Side-chain replacements in a nanobody directed at a Floricoccus rhodanese domain

A protein surface that mixes nonpolar side chains with carboxylates poses an awkward chemical problem. Covering hydrocarbon is generally favorable, but stripping water from a neighboring charge is costly, and a binder must balance the two while fitting the shape of the site. The target here, a rhodanese domain-containing protein from Floricoccus, presented such a surface.

Target sequence: MIEQISTTDLENLINKDKDDSLIIVDVREPYEYEEGHIADSVNIPLNQLPLALESFEEDQNYYIICHLGQRSMHACNYLAANDIKTTNVIGGMEAWTGDIEIGNEY

Starting nanobody (VHH) sequence: QVQLQESGGGLVQAGGSLRLSCAASGSDPRIRRMGWYRQAPGKLRELVAAIHKGRIKIYADSVKGRFTISRDNAKNTVYLQMNSLKAEDTAVYYCNAYSRENGQTSNYWGQGTQVTVSS

This is the structural model for those sequences.
């Protein structure tokens, strides 16, 4: 049911994404996101997802990441129960070796 | 270069609704996000709502459930539907477009449109 992707494969998808179509949602706490996150990702903390369902659309696929992959799997299960298509990022930010942004651009 | 033109502001009673529009002209292929900020007198400009890459919407906590952001790609226009308006929503609302390229960021701003909510 829940699709999964490695951080290496996600980085390759980002590098090939000429349409700039990939949406990465980081479900860690704001302080974790601010210390370093995947470039161009969006922070929606796990505990805020029930209040953030209107942020998502059913015809889009969202890549969900957290620190190690556990919170993001919970997020994927929650979002899938609400008919939102998601892909869990295995290994989380712990395994990420790609571009990093610091701070919050919102 | 992108230019942003807001419209739809005005005076409305508390509990009422307004719809803001922001038409973008020109082009910048690195636009990642478009959205709305607001600024009340004596306060800092704050995010209201944004659409990131046209695929995910972000809302300030103070407007969740009341405001809805949307985009018409054919008209290159972003809308803010504002329902259940409160006196605290009174502010100048600015359209914003955010671009990012190789770690460099740029922001485009509209002139602003006044929204006044009377009690």
């Amino acid at each position: 049911m829940i699709e999964q992707i490695s951080t290496t494969d996600l980085e390759n998808l980002i590098n090939k994404d000429k349409d700039d179509s990939l949406i990465i949602v980081d479900v860690r706490e704001p302080y974790e996101y601010e210390e370093g996150h995947i470039a161009d990702s969006v922070n929606i903390p796990l505990n805020q997802l029930p209040l953030a369902l209107e942020s998502f659309e059913e015809d889009q696929n969202y890549y969900i990441i957290c620190h190690l992959g556990q919170r993001s799997m919970h997020a994927c299960n929650y979002l899938a129960a609400n008919d939102i298509k998601t892909t869990n990022v295995i290994g989380g930010m712990e395994a990420w070796t790609g571009d990093i942004e610091i701070g919050n651009e919102y | 270069q992108v230019q942003l033109q807001e419209s739809g502001g005005g005076l409305v009673q508390a509990g009422g609704s307004l719809r803001l529009s922001c038409a973008a002209s020109g082009s910048d292929p690195r636009i990642r996000r478009m959205g709305w900020y607001r600024q009340a007198p004596g306060k800092l400009r704050e995010l209201v709502a944004a659409i990131h890459k046209g695929r995910i919407k972000i809302y300030a906590d103070s407007v969740k459930g009341r405001f809805t952001i949307s985009r018409d790609n054919a008209k290159n226009t972003v809308y803010l539907q504002m329902n259940s308006l409160k006196a605290e929503d009174t502010a100048v609302y600015y359209c914003n477009a955010y671009s990012r390229e190789n770690g460099q960021t740029s922001n485009y701003w509209g002139q602003g449109t006044q929204v006044t909510v009377s009690s």

All structures and outcomes were computed rather than measured, so every statement about binding is a prediction drawn from a modeled interface. Residues were numbered sequentially along each chain, not by an antibody scheme. In each round, a script made replacements in the best design so far, called the reference. The first reference was the starting nanobody, which could not be placed on the target with confidence.

Round 1 combined I56R in CDR2 with Y98L in CDR3, and the pair was expected to hurt binding. One replacement put a charge in place of a branched hydrocarbon, and the other removed a phenol ring. Neither the reference nor the variant had a reliable binding geometry, so contacts could not explain the result.

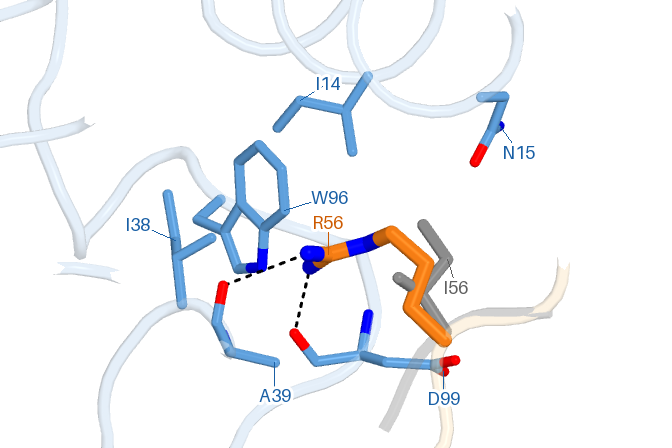
The I56R replacement, with the old binder laid onto the new pose, showing the old side chain in gray, the new one in orange and target residues including Ile14, Ile38, Trp96 and Asp99 in blue. In every panel, a dashed line is a polar contact in that particular model; the discussion ignores those that don't recur across predictions.

In round 2, K53Y in CDR2 and R100N in CDR3 were together expected to hurt. Each removed a positive charge from the binder, which may have been unfavorable against an acidic target. The placement remained uncertain, however, and the effects of the two replacements could not be separated.

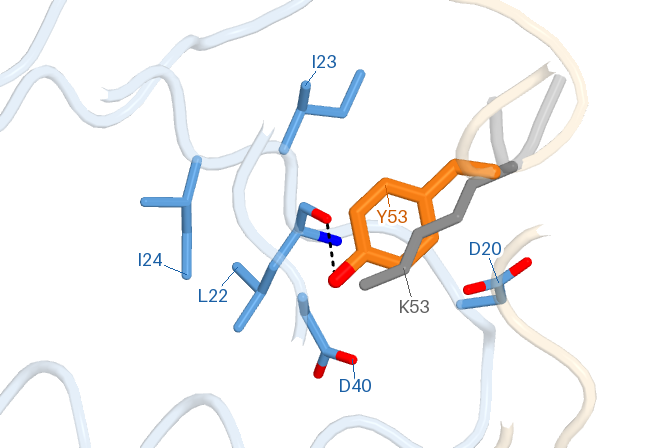
The K53Y replacement with target residues Asp20, Leu22, Ile23, Ile24 and Asp40.

Round 3 changed adjacent CDR2 residues through I58L and Y59R, a combination expected to hurt. The first moved a branch point within a nonpolar side chain, while the second exchanged an aromatic ring for a flexible cation. No dependable contacts were available to show which mattered.

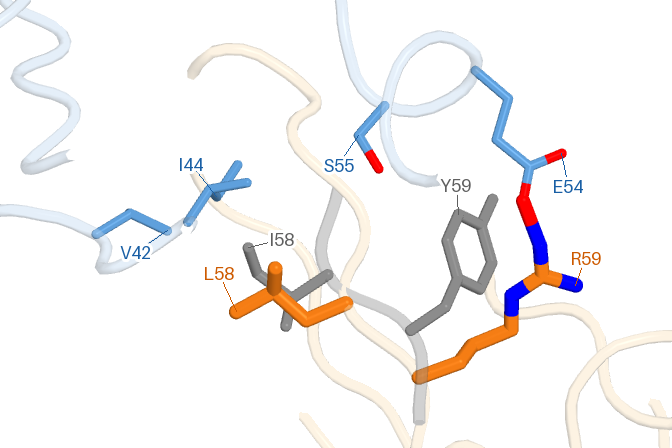
The I58L and Y59R replacements with target residues Val42, Ile44, Glu54 and Ser55.

The CDR2 replacement R55V, made alone in round 4, was expected to hurt. Valine lacked both the reach and the charge of arginine, but with the complex still poorly defined, the decline could not be traced to a particular target partner.

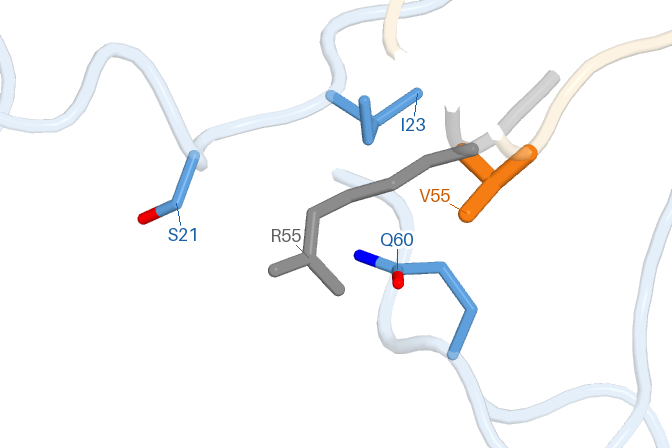
The R55V replacement with target residues Ser21, Ile23 and Gln60.

Round 5 introduced R32Y in CDR1, which was expected to hurt. Tyrosine preserved bulk and some capacity for hydrogen bonding while giving up the positive charge. Once again, the model offered no trustworthy interface to interpret.

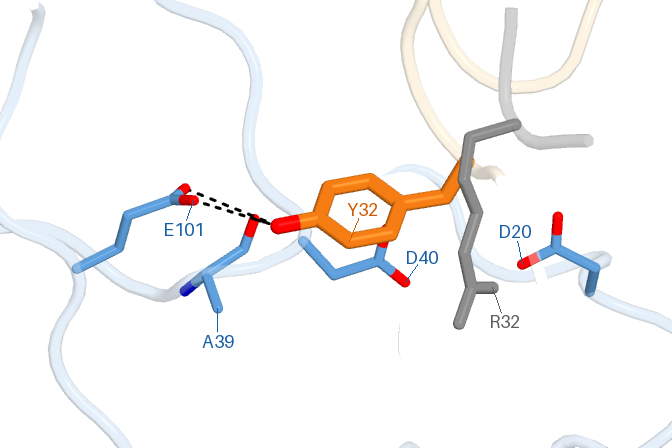
The R32Y replacement with target residues Asp20, Ala39, Asp40 and Glu101.

For R55Y in round 6, the expectation was that it would hurt. A large aromatic group thus failed to substitute for this CDR2 arginine, as the small valine had, suggesting that size alone was not what the position needed. The binder's orientation stayed unresolved.

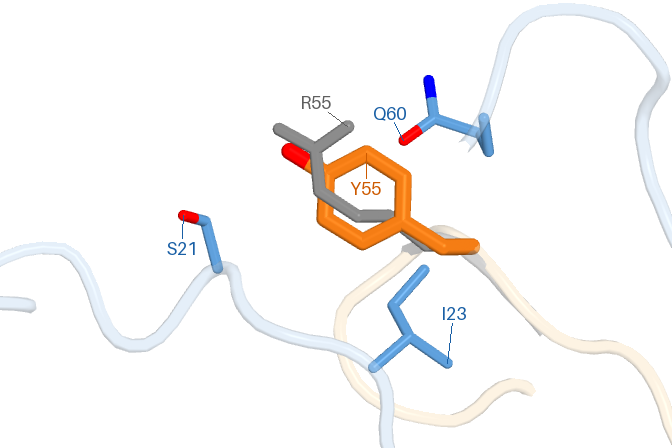
The R55Y replacement with target residues Ser21, Ile23 and Gln60.

Round 7 reversed the charge at the same position with R55E, and this was expected to hurt. There were no reliable contacts to compare, although the results for valine, tyrosine and glutamate were all consistent with a preference for a long cation. The starting nanobody remained the reference.

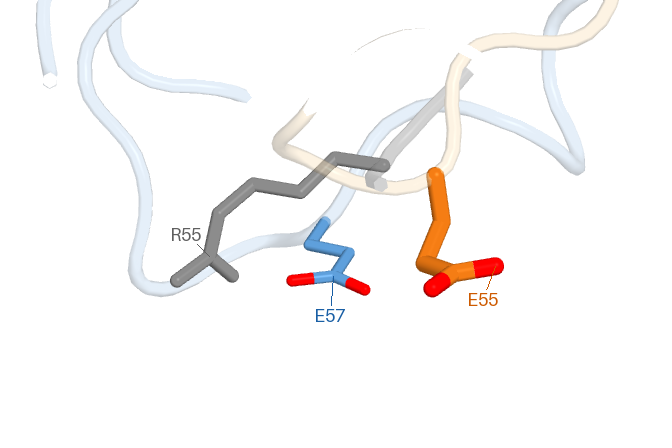
The R55E replacement, with the old binder laid onto the new pose, alongside target residue Glu57.

In round 8, R33S in CDR1 was expected to help, and the variant became the reference. The nanobody now adopted a credible position on the target, with the hydroxyl of its Ser33 hydrogen bonded to target Tyr106. A plausible reading was that arginine had been too large for the space beside this ring, whereas serine left room and supplied a short polar contact. Positive charge was evidently not useful everywhere, even against an acidic protein.

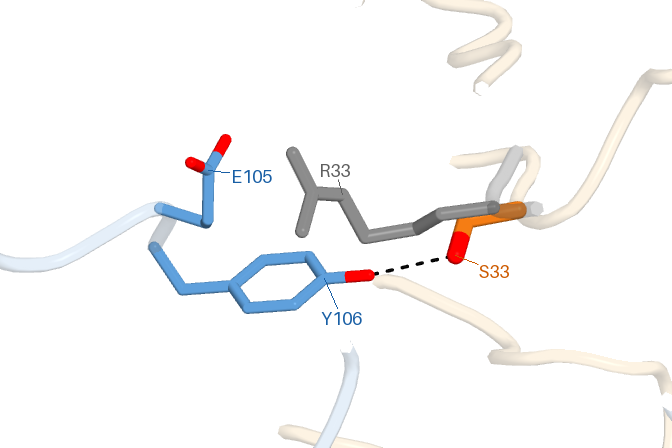
The R33S replacement with target residues Glu105 and Tyr106.

Round 9 made I58L by itself in CDR2, a replacement that was expected to help and was carried forward. The binder's Ile58 had rested against target Val42 and Tyr106. Leu58 kept those contacts and also reached target Ile44, perhaps because its branch lay farther from the backbone. The same replacement had been part of the unfavorable pair in round 3, but that design also carried Y59R and lacked Ser33, so either difference could have accounted for the contrast.

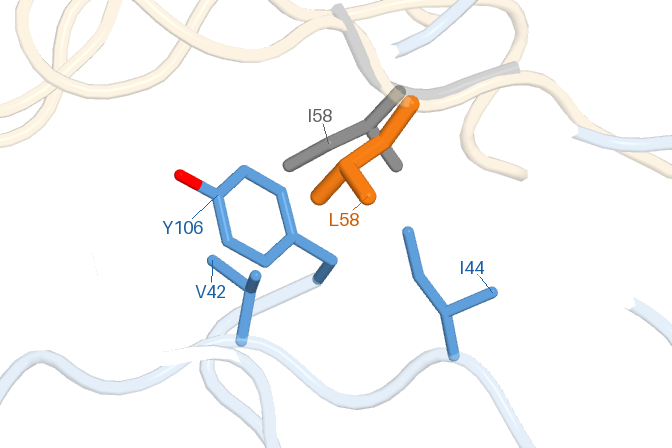
The I58L replacement with target residues Val42, Ile44 and Tyr106.

The nearby CDR2 replacement I56L followed in round 10 and was expected to help, giving a new reference. The binder's Ile56 had occupied a largely nonpolar patch formed by target Ile23, Val42, Ser55, Phe56 and Tyr62. Leu56 retained all of these and added target Ile44, suggesting that leucine's shape fitted the patch better.

Other contacts shifted as well and may have contributed. Binder Arg55 gained salt bridges to target Glu57 and Asp59 while leaving target Ser21, and binder Tyr98 gained a hydrogen bond to target Asp40. Binder Leu58 lost its contact with target Ile44.

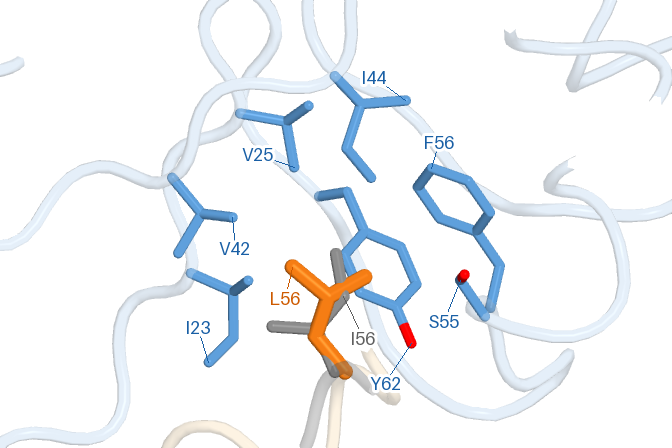
The I56L replacement with target residues Ile23, Val25, Val42, Ile44, Ser55, Phe56 and Tyr62.

Round 11 paired R32K in CDR1 with R100K in CDR3; together they were expected to help, and both entered the reference. Binder Lys32 reproduced the packing and salt bridges that arginine had made with target Asp20 and Asp40. Binder Arg100 had lain against target Asp40 and paired with Glu101, whereas Lys100 formed salt bridges with target Asp40, Glu101 and Glu105. Lysine's compact charged tip may have fitted more easily among these carboxylates, although neither replacement was tested alone.

Elsewhere, binder Leu56 reached target Val25, and binder Leu58 regained target Ile44. Target Asp40 lost a salt bridge from binder Lys53 and its hydrogen bond from binder Tyr98.

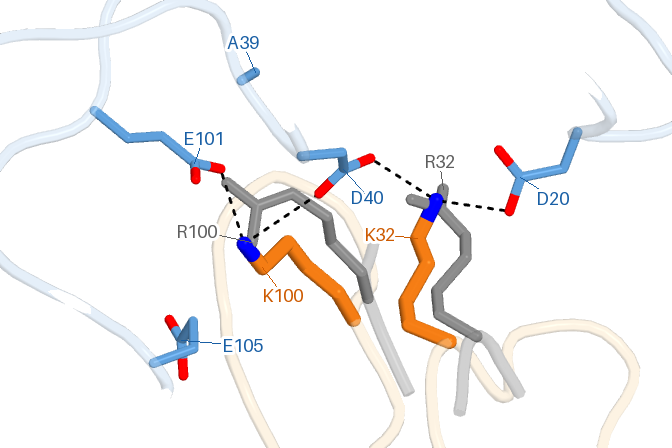
The R32K and R100K replacements with target residues Asp20, Ala39, Asp40, Glu101 and Glu105.

In round 12, K32Y in CDR1 was expected to hurt substantially. Binder Tyr32 still touched target Asp20 and hydrogen bonded to it, but lysine's salt bridges to target Asp20 and Asp40 were gone. The bridge from binder Arg55 to target Glu57 also disappeared, as did the contacts of binder Leu56 with target Val25 and binder Leu58 with target Ile44. Taken with round 5, this suggested that a neutral hydrogen bond donor was a poor substitute for a cation between these aspartates.

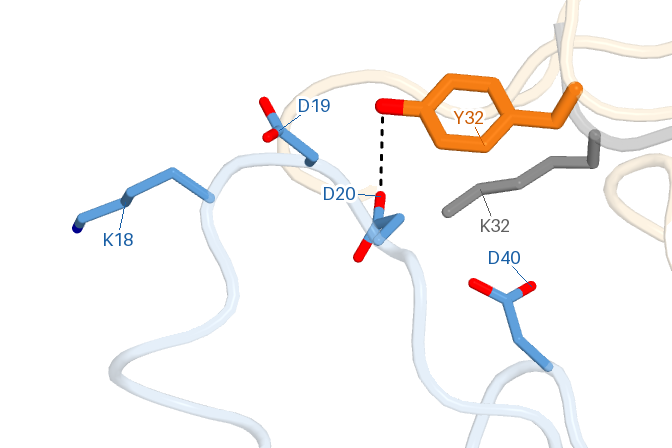
The K32Y replacement with target residues Lys18, Asp19, Asp20 and Asp40.

Round 13 placed L56R in CDR2, where it was expected to hurt severely. Binder Leu56 had been surrounded by target Ile23, Val25, Val42, Ile44, Ser55, Phe56 and Tyr62, and with arginine the complex could no longer be modeled reliably. The likely difficulty was burying a charged group among mostly nonpolar side chains. Round 1, which included arginine at this position, agreed with that interpretation without isolating it.

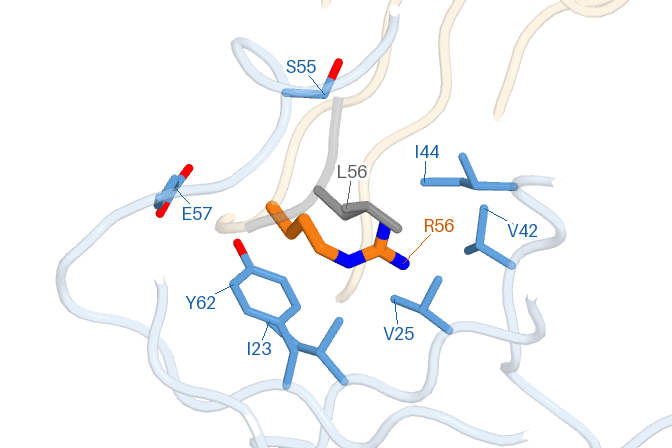
The L56R replacement with target residues including Ile23, Val25, Val42, Ile44 and Tyr62.

R55N, the CDR2 replacement in round 14, was expected to hurt greatly. In the reference, binder Arg55 lay along target Ile23 and Gln60, formed a salt bridge with Glu57 and hydrogen bonded to Gln60, while its backbone bonded to target Tyr62. Asparagine left the nanobody without a well-defined placement. Like valine, tyrosine and glutamate before it, it lacked the combination of length and positive charge that this position appeared to favor.

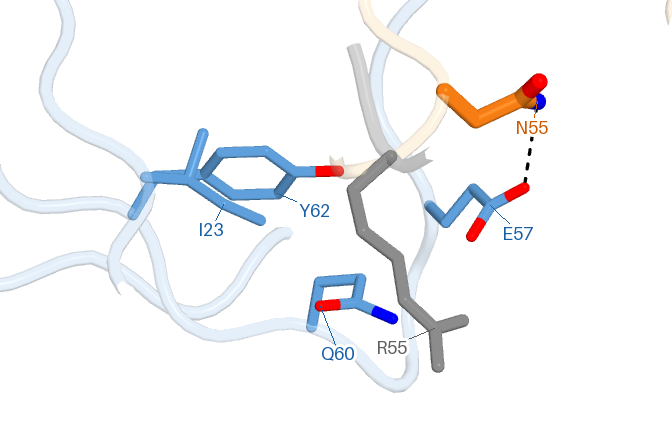
The R55N replacement with target residues Ile23, Glu57, Gln60 and Tyr62.

Round 15 enlarged a CDR2 ring through H52Y, which was expected to hurt. Binder His52 had contacted target Val42 and made hydrogen bonds to the backbone of target Asp40 and to target Tyr106. Tyrosine kept the Val42 and Asp40 interactions and added packing against target Ile23, but lost the bond to Tyr106. Binder Leu56 also drew away from target Val25. The extra nonpolar contact apparently did not compensate for disturbing the polar link that the smaller imidazole had provided.

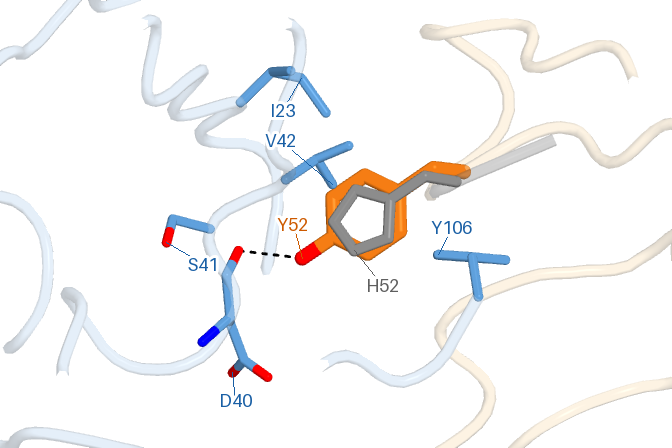
The H52Y replacement with target residues Ile23, Asp40, Ser41, Val42 and Tyr106.

In round 16, K57T in CDR2 was expected to hurt by a wide margin. Binder Thr57 preserved the main-chain hydrogen bonds to target Ser55 and added a bond to the backbone of target Glu54, but lost lysine's packing against Ser55. Farther away, the binder's framework Leu47 lost contact with target Tyr106, binder Leu56 lost target Val25, and binder Tyr98 traded packing for a hydrogen bond at target Glu105. A short, beta-branched residue may have shifted how the binder sat, though the contacts did not clearly explain so large a decline.

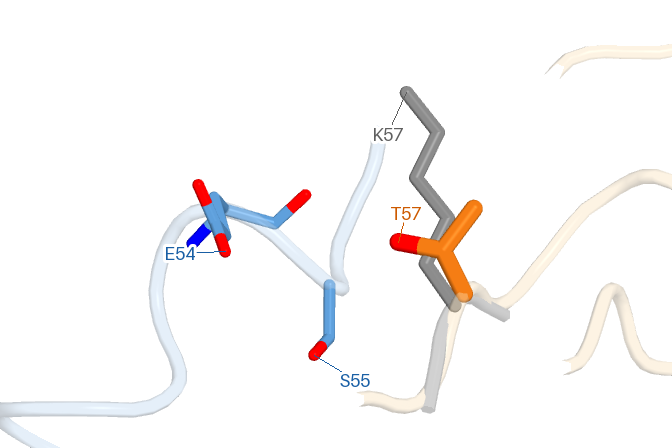
The K57T replacement with target residues Glu54 and Ser55.

Round 17 combined L56Y and K57L in CDR2, and the pair was expected to hurt markedly. The reference had held its Leu56 in the nonpolar patch and its Lys57 against target Ser55, whereas the variant had no dependable docking arrangement. Tyrosine might have been too bulky or too polar for the patch, but the loss of lysine could also have been responsible, particularly in light of round 16.

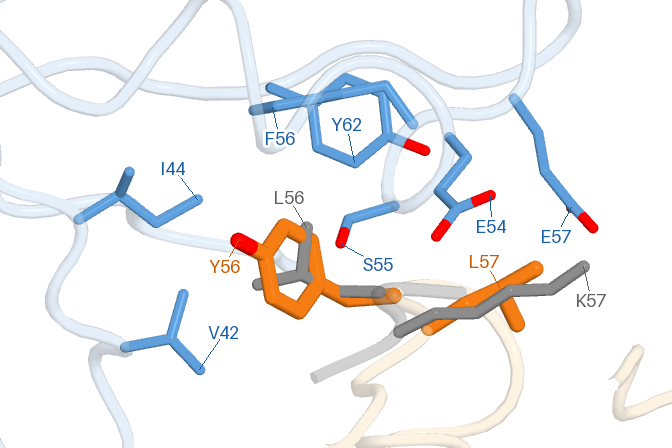
The L56Y and K57L replacements with target residues including Val42, Ile44, Ser55, Phe56 and Tyr62.

The CDR3 replacement K100L in round 18 was expected to hurt considerably. Binder Leu100 merely rested against target Asp40, where lysine had formed salt bridges with target Asp40, Glu101 and Glu105. Placing hydrocarbon beside this acidic cluster probably left its charge poorly compensated, a reading compatible with the neutral asparagine in round 2.

The binder also lost the links from its Arg55, Leu58 and Thr105 to target Glu57, Ile44 and Glu105, respectively. A restored salt bridge from binder Lys53 to target Asp40 and new contacts between binder Arg55 and target Ser21 did not offset the losses.

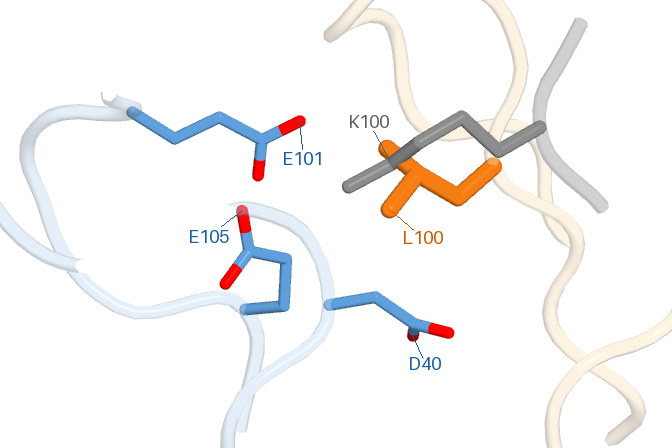
The K100L replacement with target residues Asp40, Glu101 and Glu105.

Round 19 restored an original CDR2 residue with L58I, which was expected to make little difference, and the reference was retained. Binder Ile58 kept target Val42 and Tyr106 but no longer reached Ile44, and binder Lys100 lost its salt bridge to target Glu105. Neither contact therefore seemed essential here. Leucine's advantage in round 9 may have faded because binder Leu56 now also covered target Ile44.

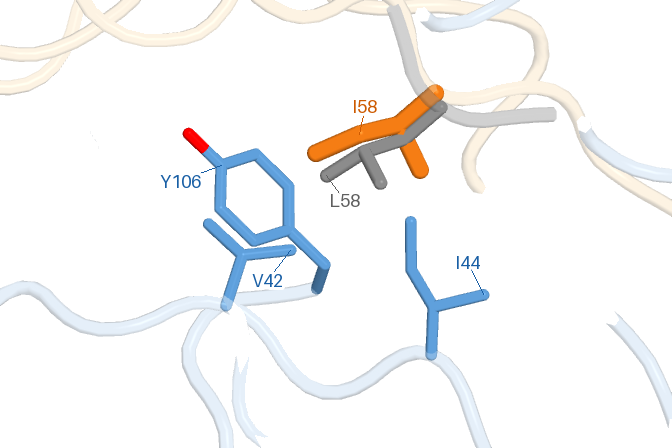
The L58I replacement with target residues Val42, Ile44 and Tyr106.

The best design overall was the reference established in round 11, carrying R32K, R33S, I56L, I58L and R100K. It had a confidently modeled interface and was predicted to bind far better than the starting nanobody.

Final sequence: QVQLQESGGGLVQAGGSLRLSCAASGSDPRIKSMGWYRQAPGKLRELVAAIHKGRLKLYADSVKGRFTISRDNAKNTVYLQMNSLKAEDTAVYYCNAYSKENGQTSNYWGQGTQVTVSS

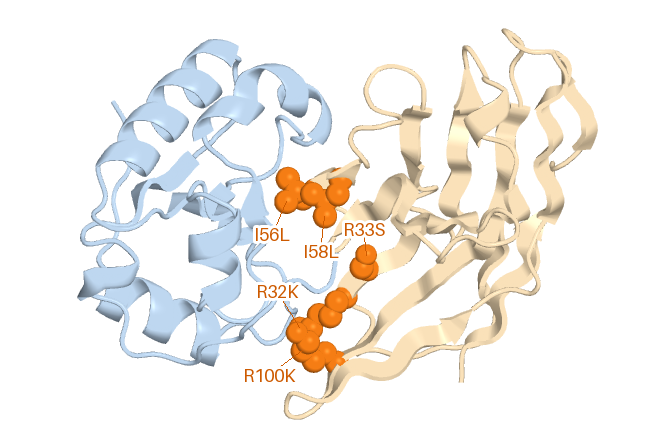
The whole final complex, with the target in pale blue, the binder in pale orange and the side chains that differ from the start as orange spheres.

Taken together, the predictions favored an aliphatic center in CDR2 with well-placed cations around it. Leucine at binder position 56 suited the target patch around Ile23, Val42, Ile44 and Tyr62, and in the final setting either leucine or isoleucine served at binder position 58. Target Tyr106 was best accommodated by a small polar serine at binder position 33 and a hydrogen-bonding histidine at 52, with binder Leu47, Ala50 and Tyr98 also lying against it.

Around that center, the predictions favored binder Lys32 facing target Asp20 and Asp40, binder Lys100 among target Asp40, Glu101 and Glu105, and binder Arg55 reaching target Glu57. They also favored keeping binder Lys57 alongside target Ser55. The binder changes they disfavored were removing the positive charge at 32, 55 or 100, introducing one at 56, shortening 57 to threonine, and placing the larger arginine at 33 or tyrosine at 52.